# Side chains at the interface of a minibinder and histidinol-phosphate transaminase

The binder covered a mixed surface on histidinol-phosphate transaminase from Actinomycetota: a helix with exposed hydrophobic side chains, an adjoining loop with free backbone groups and polar residues, and the charged beginning of another helix. All structures and outcomes described here were computed, not measured.

Target sequence: MEARVARIAEERGRVAAALRDLPVDSWPSDANFILFRPRDRAADEVWGALLTHSVLIRNCADWDGLRGCLRVTIGTAEENDRFLHALKESL

Starting sequence of the 93-residue binder: MIIFSPKGLKKLRKMHQKIKKLIDKELGAVLSAAERQKVLQEFGNKVELELSITKAANHGPDEGVTDDELDAVLDAAEKLFKKKIARIKAAHQ

The two are predicted to dock like this:
Amino acid sequence: MEARVARIAEERGRVAAALRDLPVDSWPSDANFILFRPRDRAADEVWGALLTHSVLIRNCADWDGLRGCLRVTIGTAEENDRFLHALKESL
Amino acid sequence: MIIFSPKGLKKLRKMHQKIKKLIDKELGAVLSAAERQKVLQEFGNKVELELSITKAANHGPDEGVTDDELDAVLDAAEKLFKKKIARIKAAHQ
């Protein structure tokens, strides 16, 4: 379904661009998620803070090859905005 | 990602604390703090995965999960992790 795929790719790009302005490392992705690694705070602490802001994402921090990483699945524009706002408060 | 209502968030945080206490109680003598945190991380990830699947299967892209779906996911994840915790404890005895 081309319109939904195009929307996901557009939102992925927008979220990736926003992450570049935050103290995180992140990597390019063609998938419906973005991996990122907080630079200044432990990933488990950021994950917990995101949850206090009502946002639950995948915690990959102790996975081999993904040390310190969290994973956010791209949602609607509103959901992505909620994620970015919560992340700024959690870093 | 899953975004919670205030009621849903309260339920998740309560269950997350319940599982943390159970891990510390049952595995504190056999697992380090870091190892126990990893088990708790797995619980959070299991809940995130199951809610994501439920949302995709039962709802449109702009809809969240219902309170009943959240309860069912949390109850199933609790049962699964009680068994996992018991298995880990038994493996160290």
């Amino acid at each position: 379904m081309e319109a939904r795929v195009a929307r996901i790719a557009e939102e992925r790009g927008r979220v990736a661009a926003a992450l570049r302005d935050l103290p995180v490392d992140s990597w390019p992705s063609d998938a419906n998620f973005i991996l990122f690694r907080p630079r200044d705070r432990a990933a488990d602490e950021v994950w917990g803070a995101l949850l206090t802001h009502s946002v639950l994402i995948r915690n990959c921090a102790d996975w081999d090859g993904l040390r310190g990483c969290l994973r956010v699945t791209i949602g609607t524009a509103e959901e992505n905005d909620r994620f970015l706002h919560a992340l700024k408060e959690s870093l | 990602m899953i975004i919670f209502s205030p009621k849903g968030l309260k339920k998740l945080r309560k269950m997350h604390q319940k599982i943390k206490k159970l891990i510390d109680k049952e595995l504190g003598a056999v697992l380090s703090a870091a190892e126990r945190q990893k088990v708790l991380q797995e619980f959070g990830n299991k809940v995130e995965l199951e809610l994501s699947i439920t949302k995709a299967a039962n709802h449109g892209p702009d809809e969240g999960v219902t309170d009943d779906e959240l309860d069912a996911v949390l109850d199933a994840a609790e049962k699964l992790f009680k068994k996992k915790i018991a298995r880990i404890k038994a493996a160290h005895q």

In the starting model, the binder's N-terminal residues M1 to F4 lay between target S54 and L56 on one side and target E79, R82 and F83 on the other. Binder helix 1 faced target W47 and L51, while helix 2 ran along the target loop from L56 to D62. Each trial was compared with the parent sequence, meaning the best design up to that point, and every mutation was in the binder.

## Along the target loop and its neighboring helices

In trial 1, L49E made no appreciable difference to predicted binding. Leucine at this helix 2 position only grazed target R58, and glutamate did the same, forming no salt bridge despite its complementary charge. The starting design remained the parent sequence.

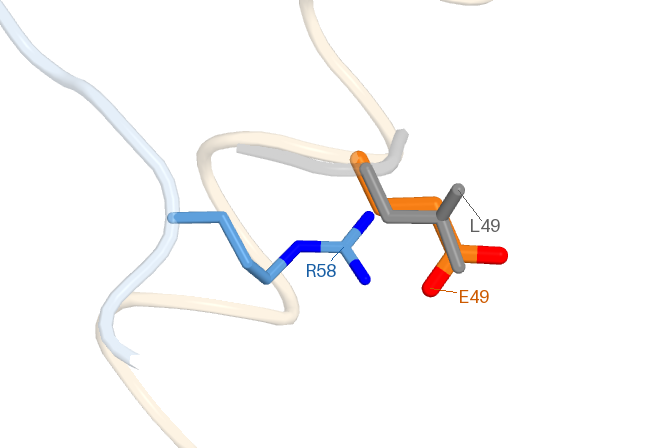
L49E beside target R58, with the old side chain in gray, the new one in orange and the target in blue. Here and below, any dashes link polar atoms that lie close in one sampled model; the description keeps to bonds found in a majority of the models.

Trial 2, I2T+L9K, was predicted to bind worse. Binder I2 had made a backbone hydrogen bond with target L56, and L9 had rested against target L51 and S54. The variant could not be placed reliably. Threonine retains the same backbone groups, so a charged lysine on a hydrophobic patch seemed the likelier problem, although neither mutation was tested alone.

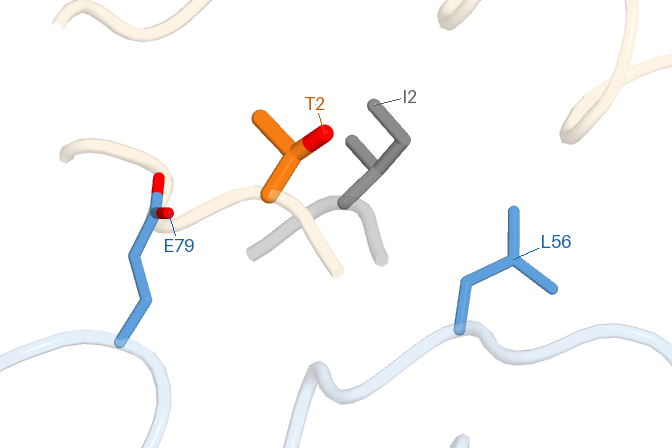
I2T with target L56 and E79.

K38A+E48W underperformed in silico in trial 3. Binder K38 had only brushed target D62, whereas E48 had lain against target L56 and I57 and formed a salt bridge with R58. No dependable pose emerged. Tryptophan is bulky and cannot supply that salt bridge, which may have mattered, but K38A could also have contributed.

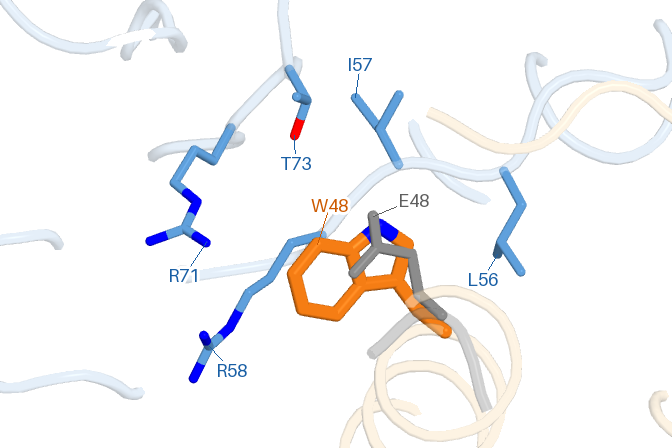
E48W among target L56, I57, R58, R71 and T73.

Trial 4 combined N45T+E48F and was also predicted to bind worse. Binder N45 had contacted target R58 and N59, hydrogen bonding to the backbone of the latter. The variant's placement was uncertain, but a branched threonine might not reach that backbone, and phenylalanine removed the charge that had paired with target R58.

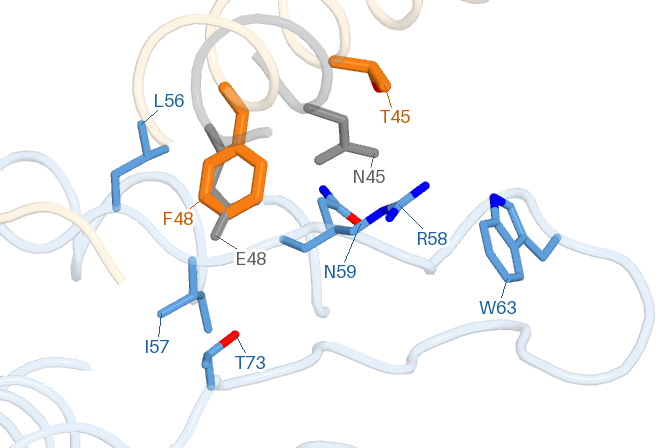
N45T+E48F with target L56, I57, R58 and N59.

In trial 5, K38Y underperformed the parent sequence in silico. The lysine had made only glancing contact with target D62, yet the tyrosine variant had no trustworthy pose. The contacts did not explain this, though a longer-range attraction between the opposite charges may have been lost.

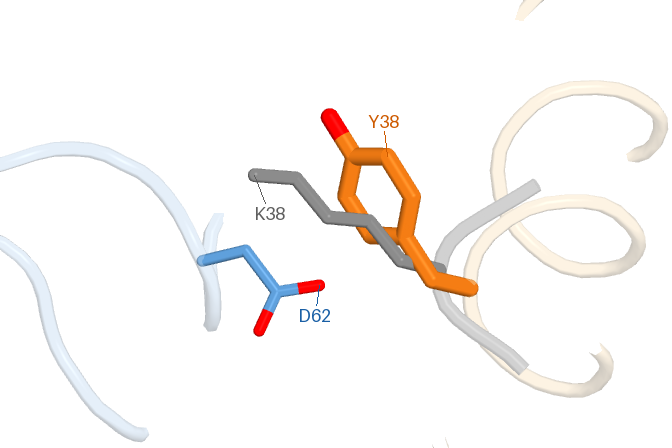
K38Y beside target D62.

Trial 6, N45Q+E48D, was predicted to bind far worse. Both mutations preserved the functional group but changed its reach, lengthening the amide that had bonded to the target N59 backbone and shortening the acid that had paired with target R58. Such polar interactions depend on distance, a plausible cause, although there was no reliable structure in which to check it.

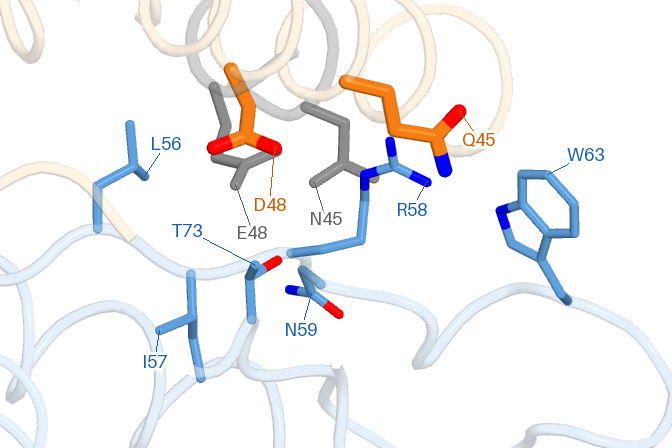
N45Q+E48D along target L56, I57, R58 and N59.

With I3E+H16Y, trial 7 underperformed in silico. Binder I3 had leaned on target E79 and R82, and H16 on target W47. The variant's binding position was unresolved. Glutamate may have been repelled by target E79, or the larger tyrosine may have fitted poorly against the tryptophan.

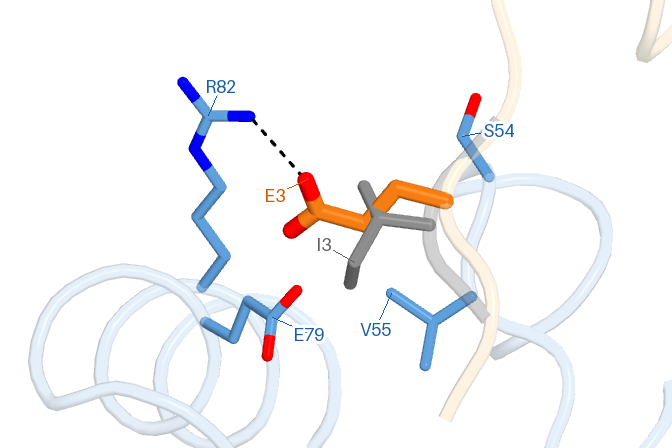
I3E with target S54, V55, E79 and R82.

Trial 8 introduced L9P+L12Q and was predicted to bind worse. Both helix 1 leucines had covered target L51, with L9 also meeting target S54, and no convincing complex was obtained without them. Proline tends to disrupt helices and glutamine is polar, so either could have spoiled this hydrophobic face.

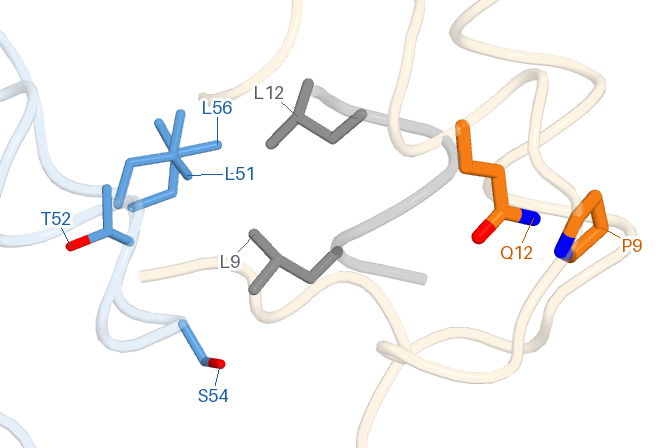
L9P+L12Q laid onto the parent sequence's pose, near target L51, T52, S54 and L56.

In trial 9, F4N+H16M underperformed in silico. The ring of binder F4 had nestled among target L51, S54 and L56, while H16 had met target W47. The new contacts could not be assigned with confidence. A small polar asparagine was probably a poor substitute for the ring, though H16M may have shared the cost. None of the mutations so far was carried forward.

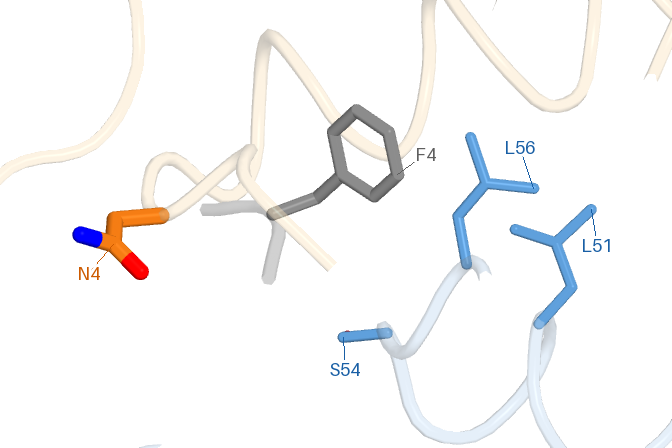
F4N laid onto the parent sequence's pose, with target L51, S54 and L56.

## The binder's loop near target T76 and its N-terminus

Trial 10, L49E+D62G, was predicted to bind better. Binder E49 again only grazed target R58. Binder D62 had lightly touched target T76, and the glycine skimmed both T76 and E79. Because L49E alone had been neutral, the gain probably came from D62G or from the pairing. Removing an acid near target E79, or giving the loop more backbone freedom, could have helped. Both mutations entered the parent sequence.

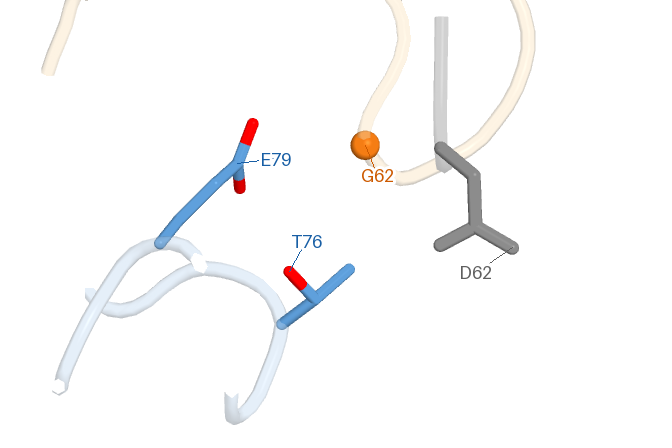
Binder D62G near target T76 and E79.

F4L+E48D, in trial 11, performed about as well in silico as this new parent sequence and was not kept. Binder L4 retained the packing and backbone hydrogen bond with target S54 but lost target L51 and L56. Binder D48 touched only target L56, giving up the salt bridge, and I3 lost target E79. New contacts may have compensated, as binder L12 reached target L56 and Q37 hydrogen bonded to target D44. The tolerance of E48D cast suspicion on N45Q in trial 6, although the backgrounds differed.

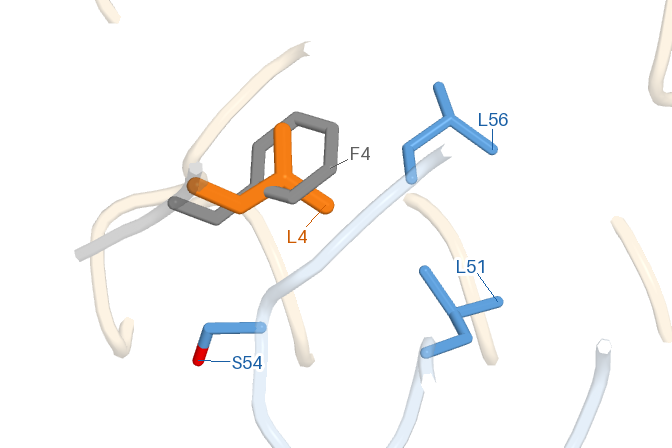
F4L with target L51, S54 and L56.

In trial 12, I3Q+P61L underperformed by a wide margin in silico. Binder I3 had sat against target E79 and R82, while P61 had scarcely met target T76. The variant had no well-defined pose. Loss of nonpolar packing at position 3 and loss of proline's restraint on the loop were both possible causes.

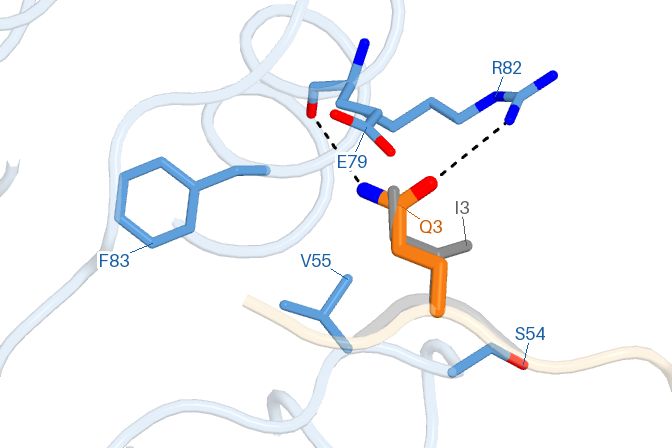
I3Q among target S54, V55, E79, R82 and F83.

Trial 13, F4T+G62K, was predicted to bind worse. Threonine preserved the backbone hydrogen bond to target S54 but none of the ring's packing, and binder K62 found no stable partner. Binder L9 also slipped off target S54, though I3 gained target V55. This suggested that the backbone bond needed a hydrophobic side chain alongside it, but the loss of glycine may have counted too.

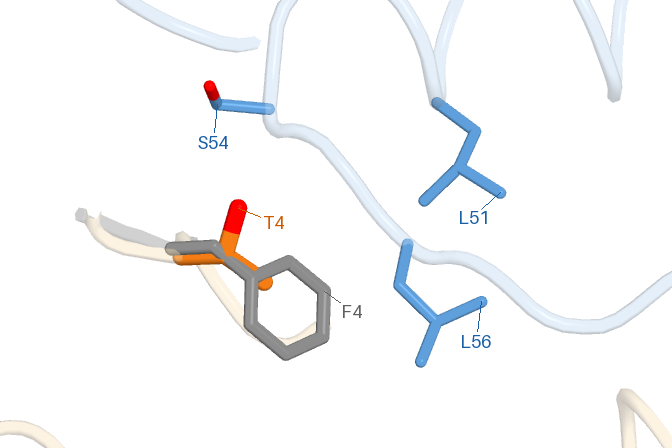
F4T with target L51, S54 and L56.

## Helix 2 opposite target D44, N59 and D62

I3D+Q41R left predicted binding essentially unchanged in trial 14 and was set aside. Binder D3 traded packing for a salt bridge with target R82. Binder Q41 had contacted target N59 and hydrogen bonded to target D62, whereas arginine lay across target N59 and A61 and formed salt bridges with target D44 and D62. Binder Q37 also gained a hydrogen bond to target D44. However, M1 shifted from target V72 to V55, and F4 lost target L51 and its backbone bond to target S54. The disturbed N-terminus may have offset the new charge pairs.

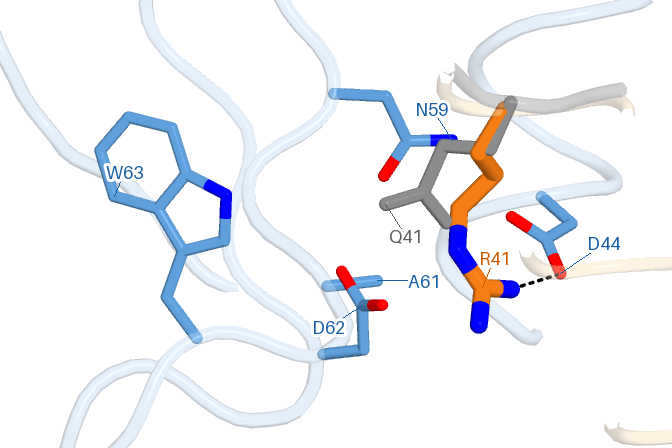
Q41R among target D44, N59, A61, D62 and W63.

Trial 15, I2V+N45D, was predicted to bind much worse. The variant could not be positioned with any certainty. Valine should still have allowed the backbone bond from position 2 to target L56. An aspartate side chain, however, cannot donate a hydrogen bond as binder N45 may have done to the target N59 backbone, and it adds charge near target D62. N45D was therefore the likelier, though unproven, cause.

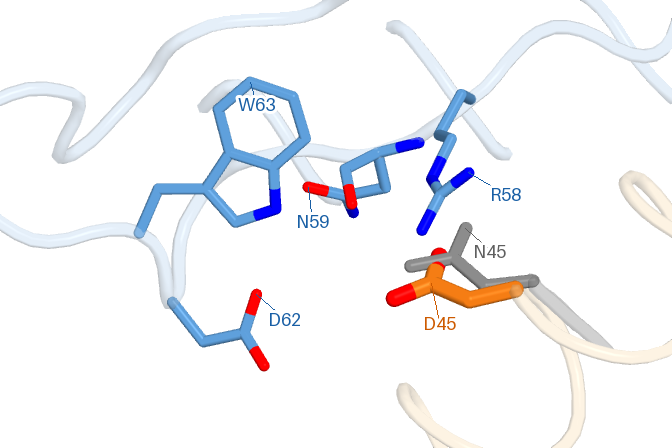
N45D with target R58, N59, D62 and W63.

In trial 16, Q41N outperformed the parent sequence in silico and was carried forward. The shorter amide gave up glutamine's hydrogen bond to target D62 and bonded to target D44 and N59 instead. Arginine had also reached target D44, in a variant with no net gain, so the benefit may have come from a compact side chain that fitted without disturbing other contacts.

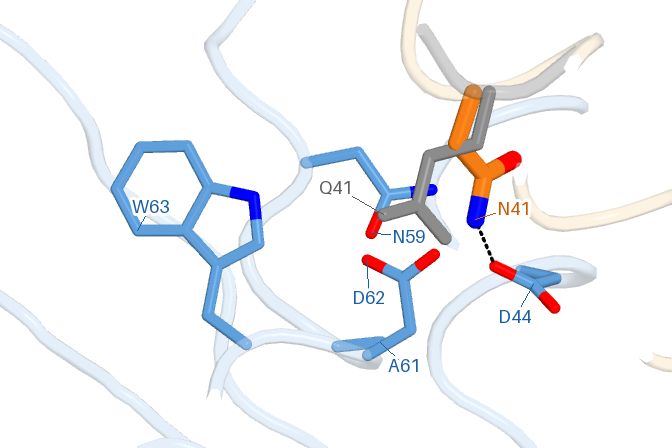
Q41N among target D44, N59, A61, D62 and W63.

## The hydrophobic patch around target L51 and L56

Trial 17, L12F+R13Q, was predicted to bind far better. Where binder L12 had met only target L51, phenylalanine spanned target W47, L51 and L56. Binder R13 had pressed against target L51, which glutamine merely skirted. Binder I2, N41 and E48 gained packing against target L56, N59 and R58, respectively, although N41 lost its hydrogen bond to N59. Fuller coverage of the hydrophobic patch was the most natural explanation, but the two mutations were not separated. Both joined the parent sequence.

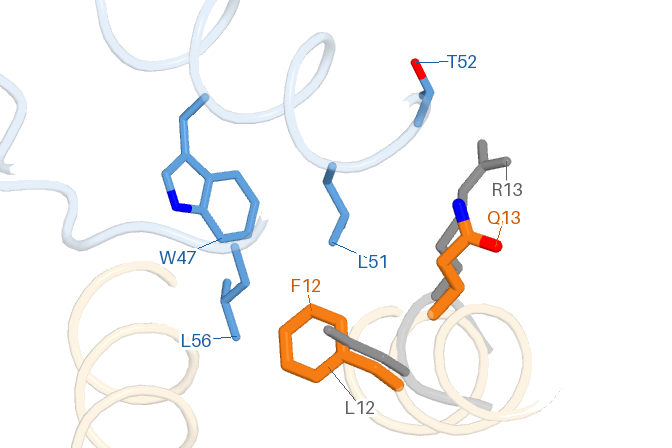
L12F+R13Q with target W47, L51, T52 and L56.

With I3L+F4L, trial 18 roughly matched the parent sequence in silico and was not retained. Binder L3 kept target E79 and R82 and added V55. Binder L4 held target S54 through backbone hydrogen bonding but lost the ring's packing, and E48 lost its packing against target R58. As in trial 11, leucine was tolerated at position 4, which its contacts did not fully explain.

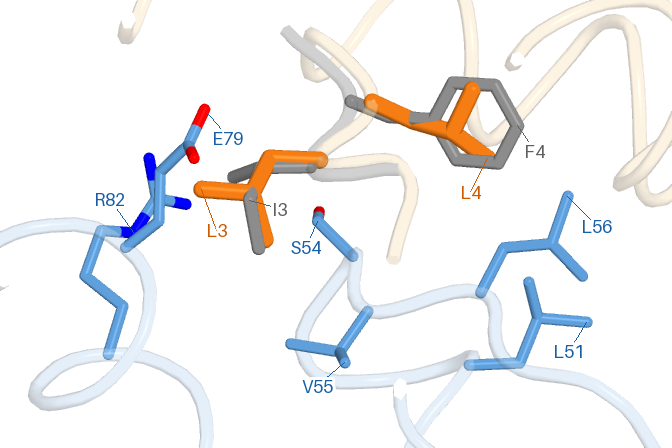
I3L+F4L with target L51, S54, V55, L56, E79 and R82.

In trial 19, F4S underperformed severely in silico. Serine lost the packing against target L51, S54 and L56 as well as the backbone bond, and only brushed target R82. The N-terminus appeared to slip out of register: binder M1 left target V72, E79 and F83 to bond with the backbone of target L56, while I2 moved onto target E79 and R82. Together with the other variants at position 4, this suggested that a sizable hydrophobic side chain kept the segment in place.

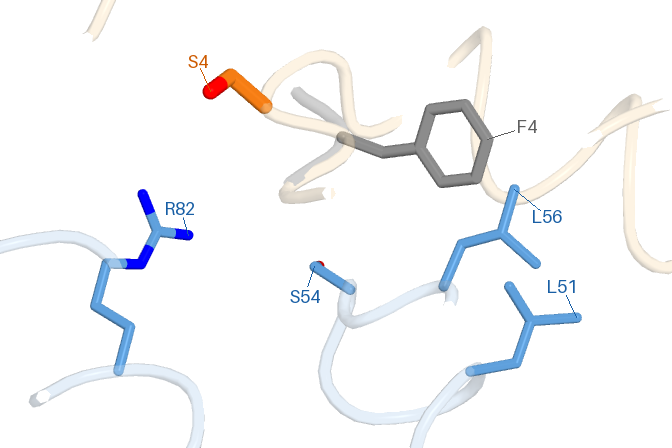
F4S with target L51, S54, L56 and R82.

## The interface as a whole

The best design was that of trial 17, carrying L12F+R13Q+Q41N+L49E+D62G. It was predicted to bind far better than the starting design, with a confidently modelled interface.

Final sequence: MIIFSPKGLKKFQKMHQKIKKLIDKELGAVLSAAERQKVLNEFGNKVEEELSITKAANHGPGEGVTDDELDAVLDAAEKLFKKKIARIKAAHQ

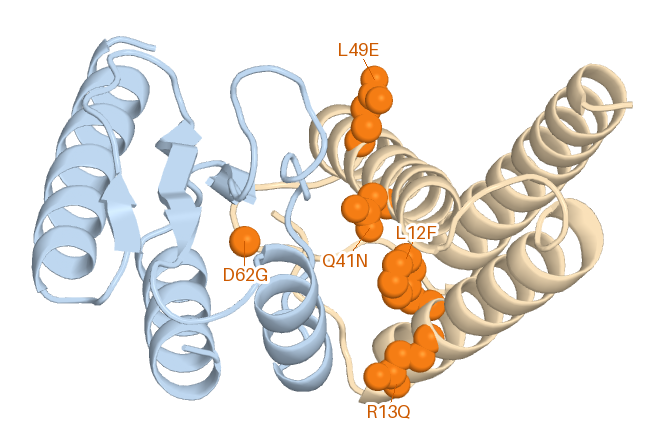
The whole final complex, with the target in pale blue, the binder in pale orange and side chains that differ from the start as orange spheres.

The predictions favored broad hydrophobic cover over target W47, L51 and L56, supplied by binder F4, L9 and F12, with H16 alongside. They also favored an N-terminus held by backbone bonds from positions 2 and 4 to target L56 and S54, with M1 against target V72, E79 and F83 and isoleucine or leucine at position 3. On helix 2, the preferred arrangement had short amides at 41 and 45, facing target D44 and N59, an acid at 48 near target R58, and lysines at 38 and 55 near target D62 and E79. Glycine suited binder position 62.

The clearest things to avoid were a small polar residue at position 4 and tyrosine at 38. Evidence from paired mutations also argued against replacing N45, placing an aromatic ring at 48, or putting polar or helix-breaking residues at 9 and 12.